Q: The target is a rhodanese-related sulfurtransferase from Verrucomicrobiota.

Target sequence: MNAALRALARGFMRVCFPQVRQLPAAQLAAWLADHSRPQPLLLDVRQPEEFAVSHLAGARRVDFSSRAKDVLAGVPPEQSIVCYCAAGWRSSLMARRLTRAGHWEVFNLEGSIFDWASEGRPLEHDGQPAHEVHPFNWLGRLLLPRKVRASVASLRH

Starting minibinder: MVKILAYLKAKVDGKIFYFVAAEKPNGDEFRAVADENTKYSAYSDSGYVADEDVEEAIRLVKELD

This is the structural model for those sequences.
Amino acid sequence: MNAALRALARGFMRVCFPQVRQLPAAQLAAWLADHSRPQPLLLDVRQPEEFAVSHLAGARRVDFSSRAKDVLAGVPPEQSIVCYCAAGWRSSLMARRLTRAGHWEVFNLEGSIFDWASEGRPLEHDGQPAHEVHPFNWLGRLLLPRKVRASVASLRH
Amino acid sequence: MVKILAYLKAKVDGKIFYFVAAEKPNGDEFRAVADENTKYSAYSDSGYVADEDVEEAIRLVKELD
């Protein structure tokens, strides 16, 4: 169920956000490993309680409600940006906002942290390796394999 | 009445899921994923979407087949 449902979610997001550049997890991983390239600014568009469980190394958390001008304050115009959230919904919206505000190169991490974690890719908690991800809501529990799904006290809708 | 912008009906492991993009009468867009039993996750560009709008969208999509 998990992988098939994630694949459907990815396809539906491409239909809903055709203007957003989708970056596959393998391509981001290769980019992060390539020290000869300028590194992207990783924007985590999740809630603080989600970020606290785990996140991509070096990611900056931004509130989903943030305006593009506030997110881009102090960001060089040539800076590549990769947005991610749980499954890709919030971060596709953020990537669209930043692109519409005129920022040069903005991607959404396709499948976001759920695909990243499900593929066994590196995560951090307090600067240490982590393996689990906050599921966000009812749908997130269906999308995340149990092996990477953090236990949380309550879920959002 | 909400307007359906896009939808996908899919069967996964014997369960049916509906993926919906819809527009409220005021022009705000929202997206939802629902199962057969009216459990859903919904999100809008403005952050909030009323249960009534989501339920209407799911009902309309179920009727479209």
């Amino acid at each position: 169920m998990n992988a098939a449902l994630r694949a459907l979610a990815r396809g539906f997001m491409r239909v809903c956000f055709p203007q957003v550049r989708q970056l596959p997890a393998a391509q981001l991983a290769a980019w992060l490993a390539d020290h000869s390239r300028p590194q992207p600014l990783l924007l985590d568009v999740r809630q603080p309680e989600e970020f606290a469980v785990s996140h991509l190394a070096g990611a900056r958390r931004v509130d989903f409600s943030s305006r593009a001008k506030d997110v881009l304050a102090g960001v060089p115009p040539e800076q590549s940006i990769v947005c991610y959230c749980a499954a890709g919904w919030r971060s596709s919206l953020m990537a669209r906002r930043l692109t519409r505000a005129g920022h040069w190169e903005v991607f959404n991490l396709e499948g976001s942290i759920f695909d990243w974690a499900s593929e066994g890719r590196p995560l951090e908690h307090d600067g240490q390796p982590a393996h689990e991800v906050h599921p966000f809501n009812w749908l997130g529990r269906l999308l995340l394999p149990r092996k990477v799904r953090a236990s949380v006290a309550s879920l959002r809708h | 009445m909400v307007k359906i912008l896009a939808y996908l009906k899919a069967k996964v492991d014997g369960k049916i899921f509906y993926f919906v993009a819809a527009e409220k009468p005021n022009g705000d867009e929202f997206r939802a994923v629902a199962d057969e039993n009216t459990k859903y996750s919904a999100y809008s560009d403005s952050g909030y979407v009323a249960d009534e709008d989501v339920e209407e969208a799911i009902r309309l999509v179920k009727e479209l087949d």

Every structure and binding outcome here is a prediction, not a measurement.

What do the binder replacements A6G and F17H do?

A: This mutant is predicted to bind far more weakly. Binder F17 originally rests against target M1, L5 and L142, while A6 grazes target F12 and V15. Histidine may be too polar there, and glycine may loosen the first strand, but no reliable complex emerges to show either effect.

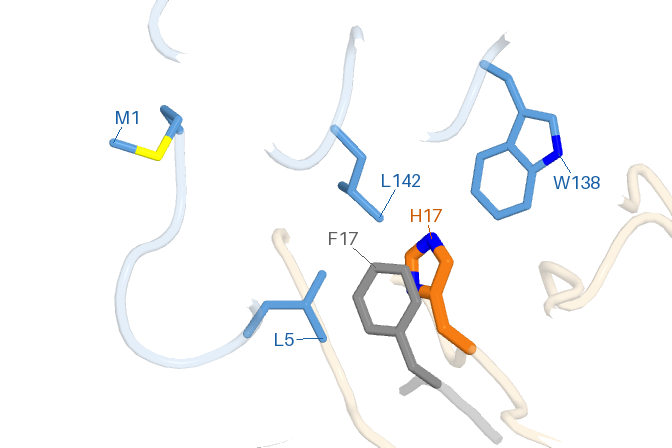
F17H beside target M1, L5, W138 and L142, with the old side chain gray, the new one orange and target residues blue. The close-ups each come from a single predicted structure, whose polar contacts are dashed; the text follows the consensus of the predictions, so the two can differ.

Q: What about K39P?

A: It is expected to reduce affinity. K39, on the binder's fourth strand, lies against target W138. Proline gives up that contact and may distort the strand, and the salt bridge from binder D45 to target R96 also disappears.

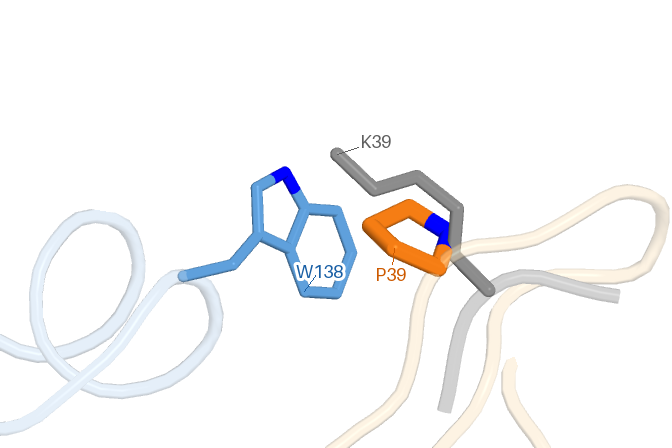
K39P beside target W138.

Q: How do V12S, F19L and A21K fare together?

A: They are predicted to impair binding severely. Originally, binder V12 touches target M1, F19 nestles among target L5, L8, A9 and F12, and A21 skims target F12 and C16. The mutant cannot be placed with confidence; a smaller, more polar face probably suits this hydrophobic patch poorly.

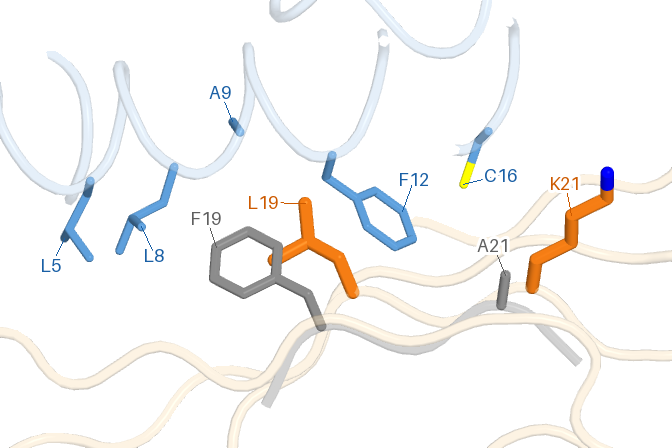
F19L and A21K with target L5, L8, A9, F12 and C16.

Q: And F17V alone?

A: A large drop in affinity is expected. On the binder's second strand, valine keeps target L5 but loses M1 and L142, and binder D13 loses its hydrogen bond to the target M1 backbone. Hydrophobicity alone seems insufficient without the ring's reach.

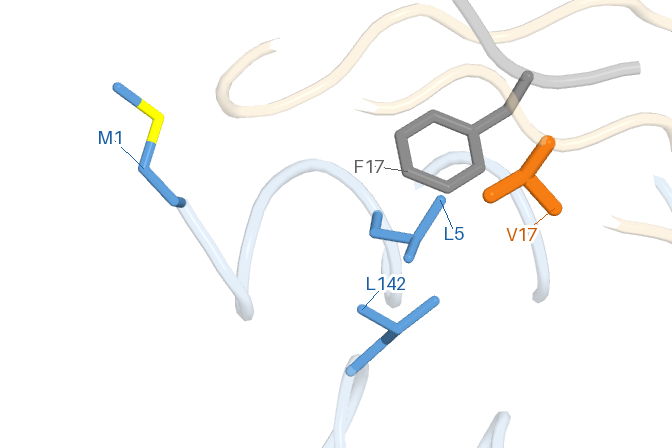
F17V with target M1, L5 and L142.

Q: What happens with V12Y and S41R?

A: Predicted binding is much weaker. In the starting design, V12 meets target M1, while S41 hydrogen-bonds to target N137 and sits against W138 and L139. Either larger side chain could crowd the interface, though there is no trustworthy pose to confirm it.

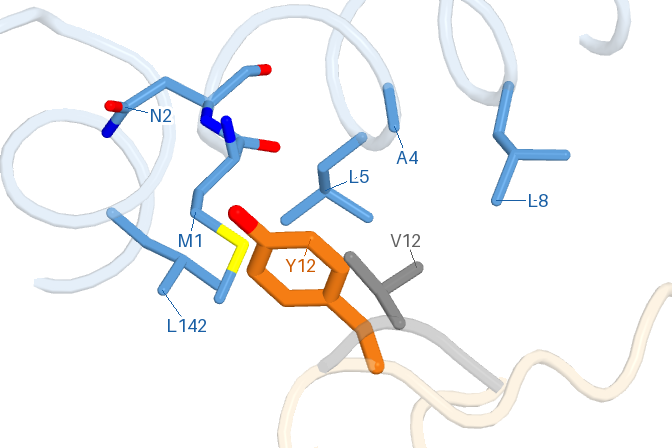
V12Y with target M1, N2, A4, L5, L8 and L142.

Q: What follows from F19Q with A21T?

A: The pair is expected to hurt greatly, and its placement is uncertain. Glutamine puts a polar amide where the binder's ring lay against target L5, L8, A9 and F12. That is a plausible cause, but threonine near target F12 and C16 may contribute.

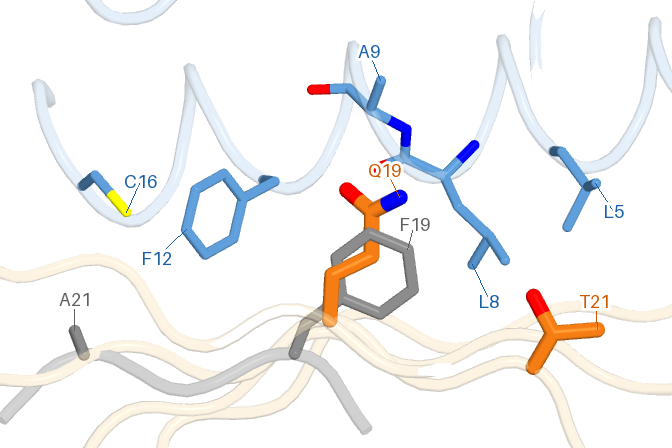
F19Q and A21T with target L5, L8, A9, F12 and C16.

Q: And F19V with Y40M?

A: This mutant is also predicted to bind far more weakly, with no dependable pose. Binder Y40 only brushes target W138, so losing the well-packed F19 ring seems the likelier cause, although the two effects are not separated.

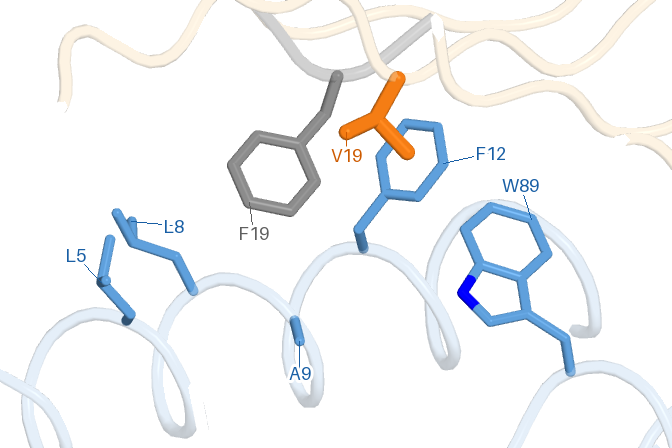
F19V with target L5, L8, A9, F12 and W89.

Q: What does A6K do?

A: It is expected to enhance affinity. On the binder's first strand, alanine hardly reaches target F12 and V15, whereas lysine settles against both, probably through its hydrocarbon stem. This mutant replaces the starting design as the reference, the basis for further replacements and comparisons.

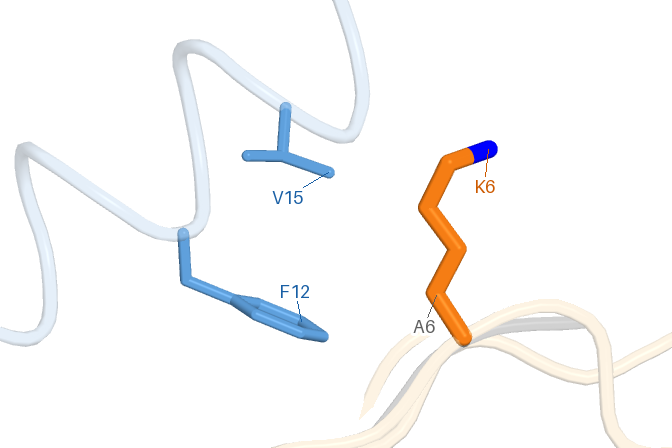
A6K with target F12 and V15.

Q: How about R31F with D45S?

A: Together they are predicted to improve binding, and both enter the reference. On the third strand, binder R31 touches target F17 and W89 but sits near the like charge of target R96. Phenylalanine instead meets target F12, M13 and W89. Serine gives up binder D45's salt bridge to target R96, which binder E29 takes over. Better packing and less repulsion may explain the gain.

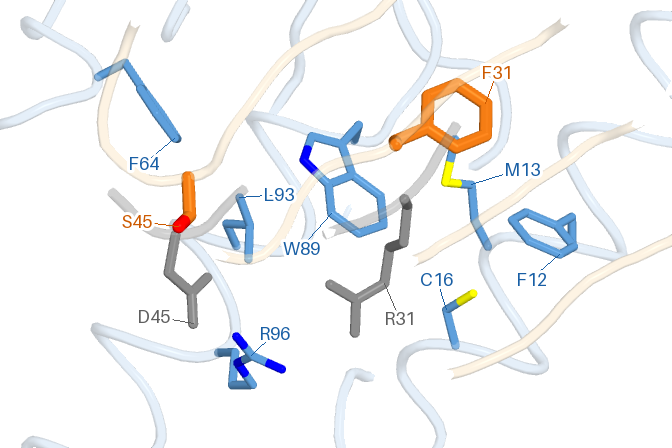
R31F and D45S with target F12, M13, C16, F64, W89, L93 and R96.

Q: What comes of K6L, D13Y and V33L?

A: They are expected to reduce affinity. Binder L6 keeps target F12 and V15 but lacks the C16 contact that lysine now makes. Binder Y13 loses the hydrogen bond to the target M1 backbone, and L33 holds target L139 but not L142. Any of these losses could matter.

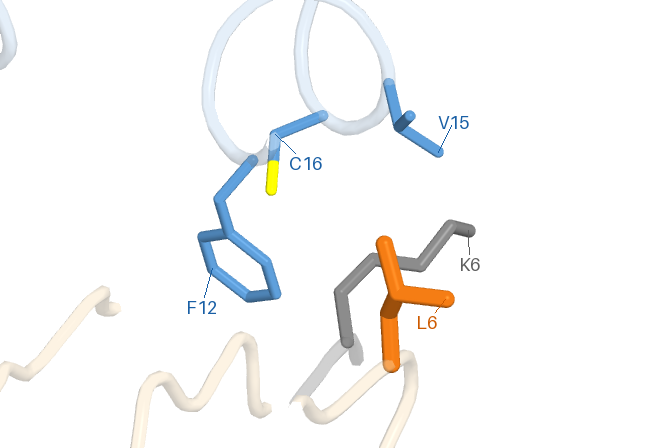
K6L with target F12, V15 and C16.

Q: And F19Y, F31V and S44F?

A: This combination is predicted to bind more weakly. Binder Y19 trades packing against target L5 for a hydrogen bond to its backbone, V31 retains only target W89, and binder position 44 stays peripheral. The added hydroxyl may fit the nonpolar patch poorly, but it is not tested alone.

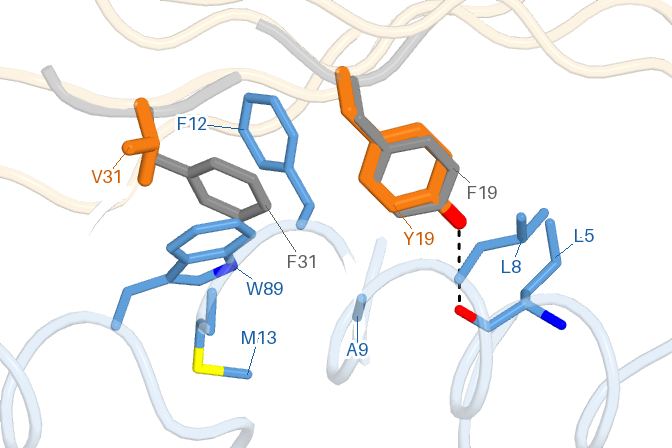
F19Y and F31V with target L5, L8, A9, F12, M13 and W89.

Q: What is the effect of S46K?

A: Predicted affinity is about the same, so the reference stands. This binder loop serine has no lasting contact, and lysine only grazes target F64, apparently too little to matter.

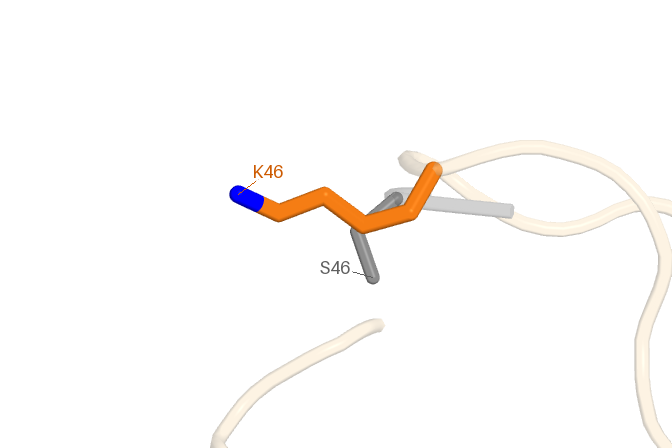
S46K, with no target residue near enough to draw.

Q: What about F31V by itself?

A: It is expected neither to help nor to hurt, and is not kept. Valine holds target W89 while losing F12 and M13, and binder Y43 gains a hydrogen bond to target N137. A smaller hydrophobic group seems adequate, which points toward F19Y or S44F in the earlier triple mutant.

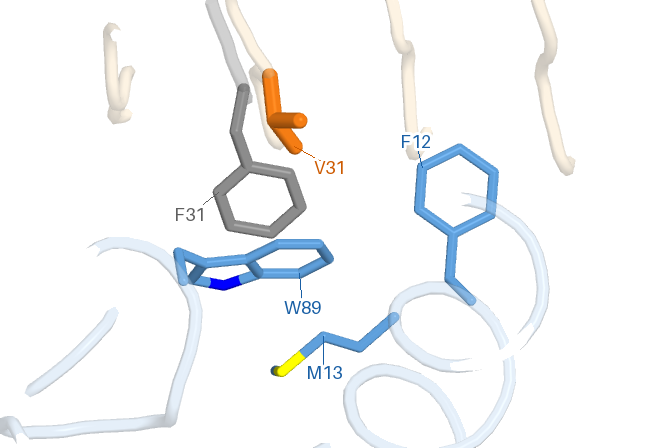
F31V with target F12, M13 and W89.

Q: How do K6V and K39V compare with the reference?

A: Binding is predicted to stay level, and neither is retained. Binder V6 covers target F12, V15 and C16 as lysine does. V39 loses target W138, but binder Y40 picks up target W138, L142 and a backbone hydrogen bond with L139, perhaps compensating.

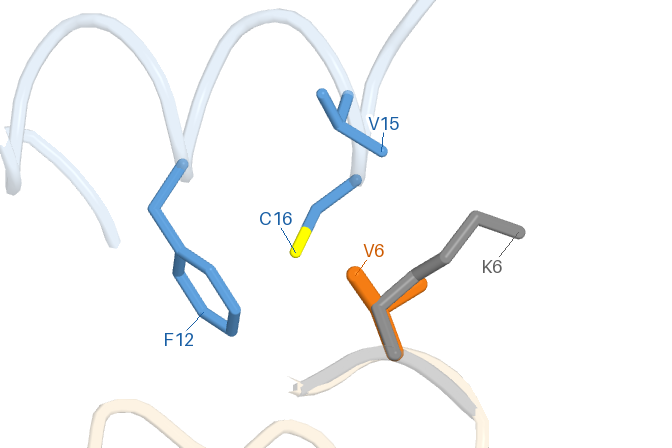
K6V with target F12, V15 and C16.

Q: And K6I with E29M?

A: Little change in affinity is expected, so the reference remains. Isoleucine preserves the contacts with target F12, V15 and C16. Methionine exchanges the salt bridge to target R96 for packing against target W89, suggesting that this bridge is replaceable.

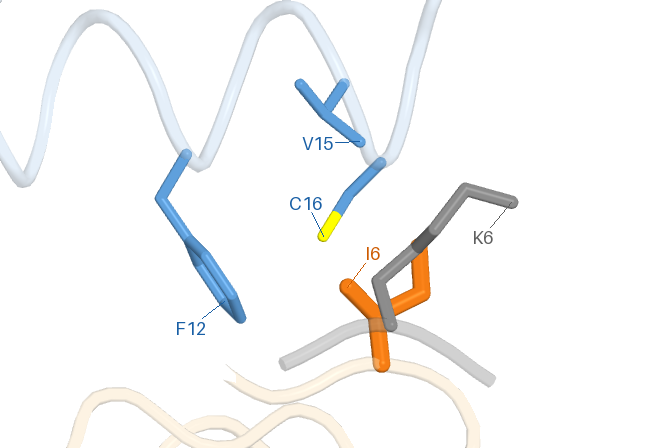
K6I with target F12, V15 and C16.

Q: What does K6R do?

A: It is predicted to bind about as tightly, and lysine stays. Arginine also lies across target F12, V15 and C16, so covering this patch seems to matter more than charge.

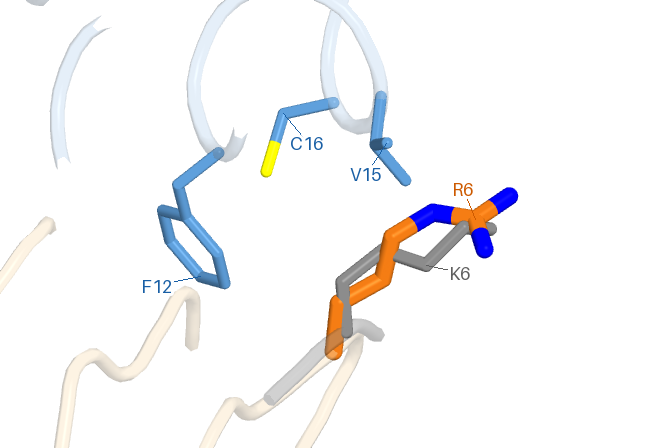
K6R with target F12, V15 and C16.

Q: What happens with D28E, T38N and S45D?

A: They are expected to enhance affinity greatly, and all join the reference. Binder S45 only skims target F64 and L93, while the restored aspartate forms a salt bridge and a backbone hydrogen bond with target R97, rather than its earlier partner R96. Binder F31 now reaches target C16 and F17, and V33 reaches target W89. The new charge pair is a plausible cause, but binder E28 and N38, despite making no stable contact, could act indirectly.

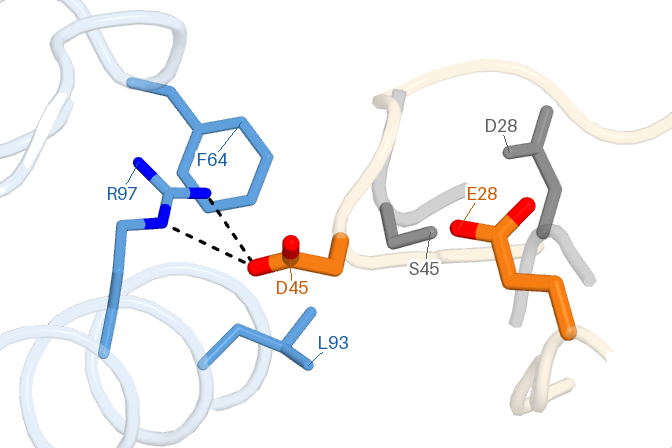
S45D and D28E with target F64, L93 and R97.

Q: How do F17I, K39V and S41N fare?

A: They are predicted to impair binding sharply. Binder I17 keeps target L142 but loses M1 and L5, V39 leaves target W138, and N41 lacks serine's hydrogen bonds to target N137 and W138. The hold on both the target's N-terminus and its W138 region appears to loosen.

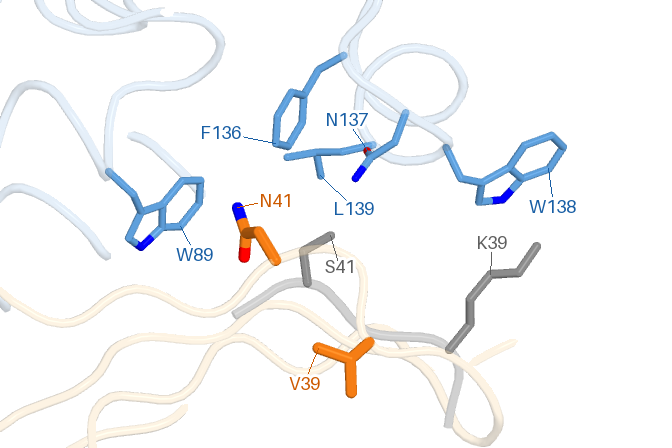
S41N and K39V with target W89, F136, N137, W138 and L139.

Q: And F31R?

A: Much weaker binding is predicted, so phenylalanine stays. Arginine keeps target W89 but loses target C16 and F17, and binder Y40 and S41 lose hydrogen bonds to target W138. Since valine is tolerated in an earlier reference, the trouble is probably a long, charged side chain in a nonpolar site more than the missing ring.

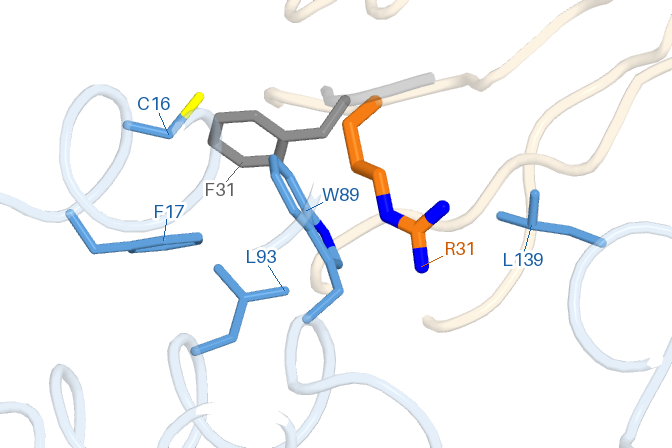
F31R with target C16, F17, W89, L93 and L139.

Q: Which design is best overall?

A: The one carrying A6K, D28E, R31F and T38N, with D45 restored. It is predicted to bind far more tightly than the starting design, with a confidently modelled interface.

Final sequence: MVKILKYLKAKVDGKIFYFVAAEKPNGEEFFAVADENNKYSAYSDSGYVADEDVEEAIRLVKELD

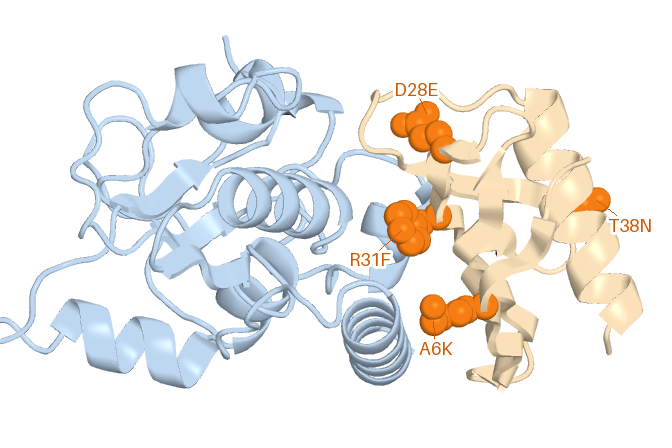
The final complex, with the target pale blue, the binder pale orange and side chains that differ from the start as orange spheres.

Q: What does this target want from a binder?

A: The predictions favor a largely hydrophobic sheet face built around binder F17, which spans target M1, L5 and L142, and binder F19, which lies on the target's first helix. Binder position 31 does well with a nonpolar side chain against target W89. Position 6 benefits from more reach than alanine toward target F12 and V15, with lysine, arginine, valine and isoleucine all appearing acceptable.

Around that core, the favored design has binder D13 hydrogen-bonded to target M1, a small serine at binder position 41 beside target N137 and W138, and binder D45 paired with target R97. Binder E29's pairing with target R96 seems less essential.

The predictions argue against valine at binder position 17, arginine at 31 and proline at 39. Every other mutant that alters binder F17, F19 or S41 also fares worse, though always with accompanying replacements that may share the blame.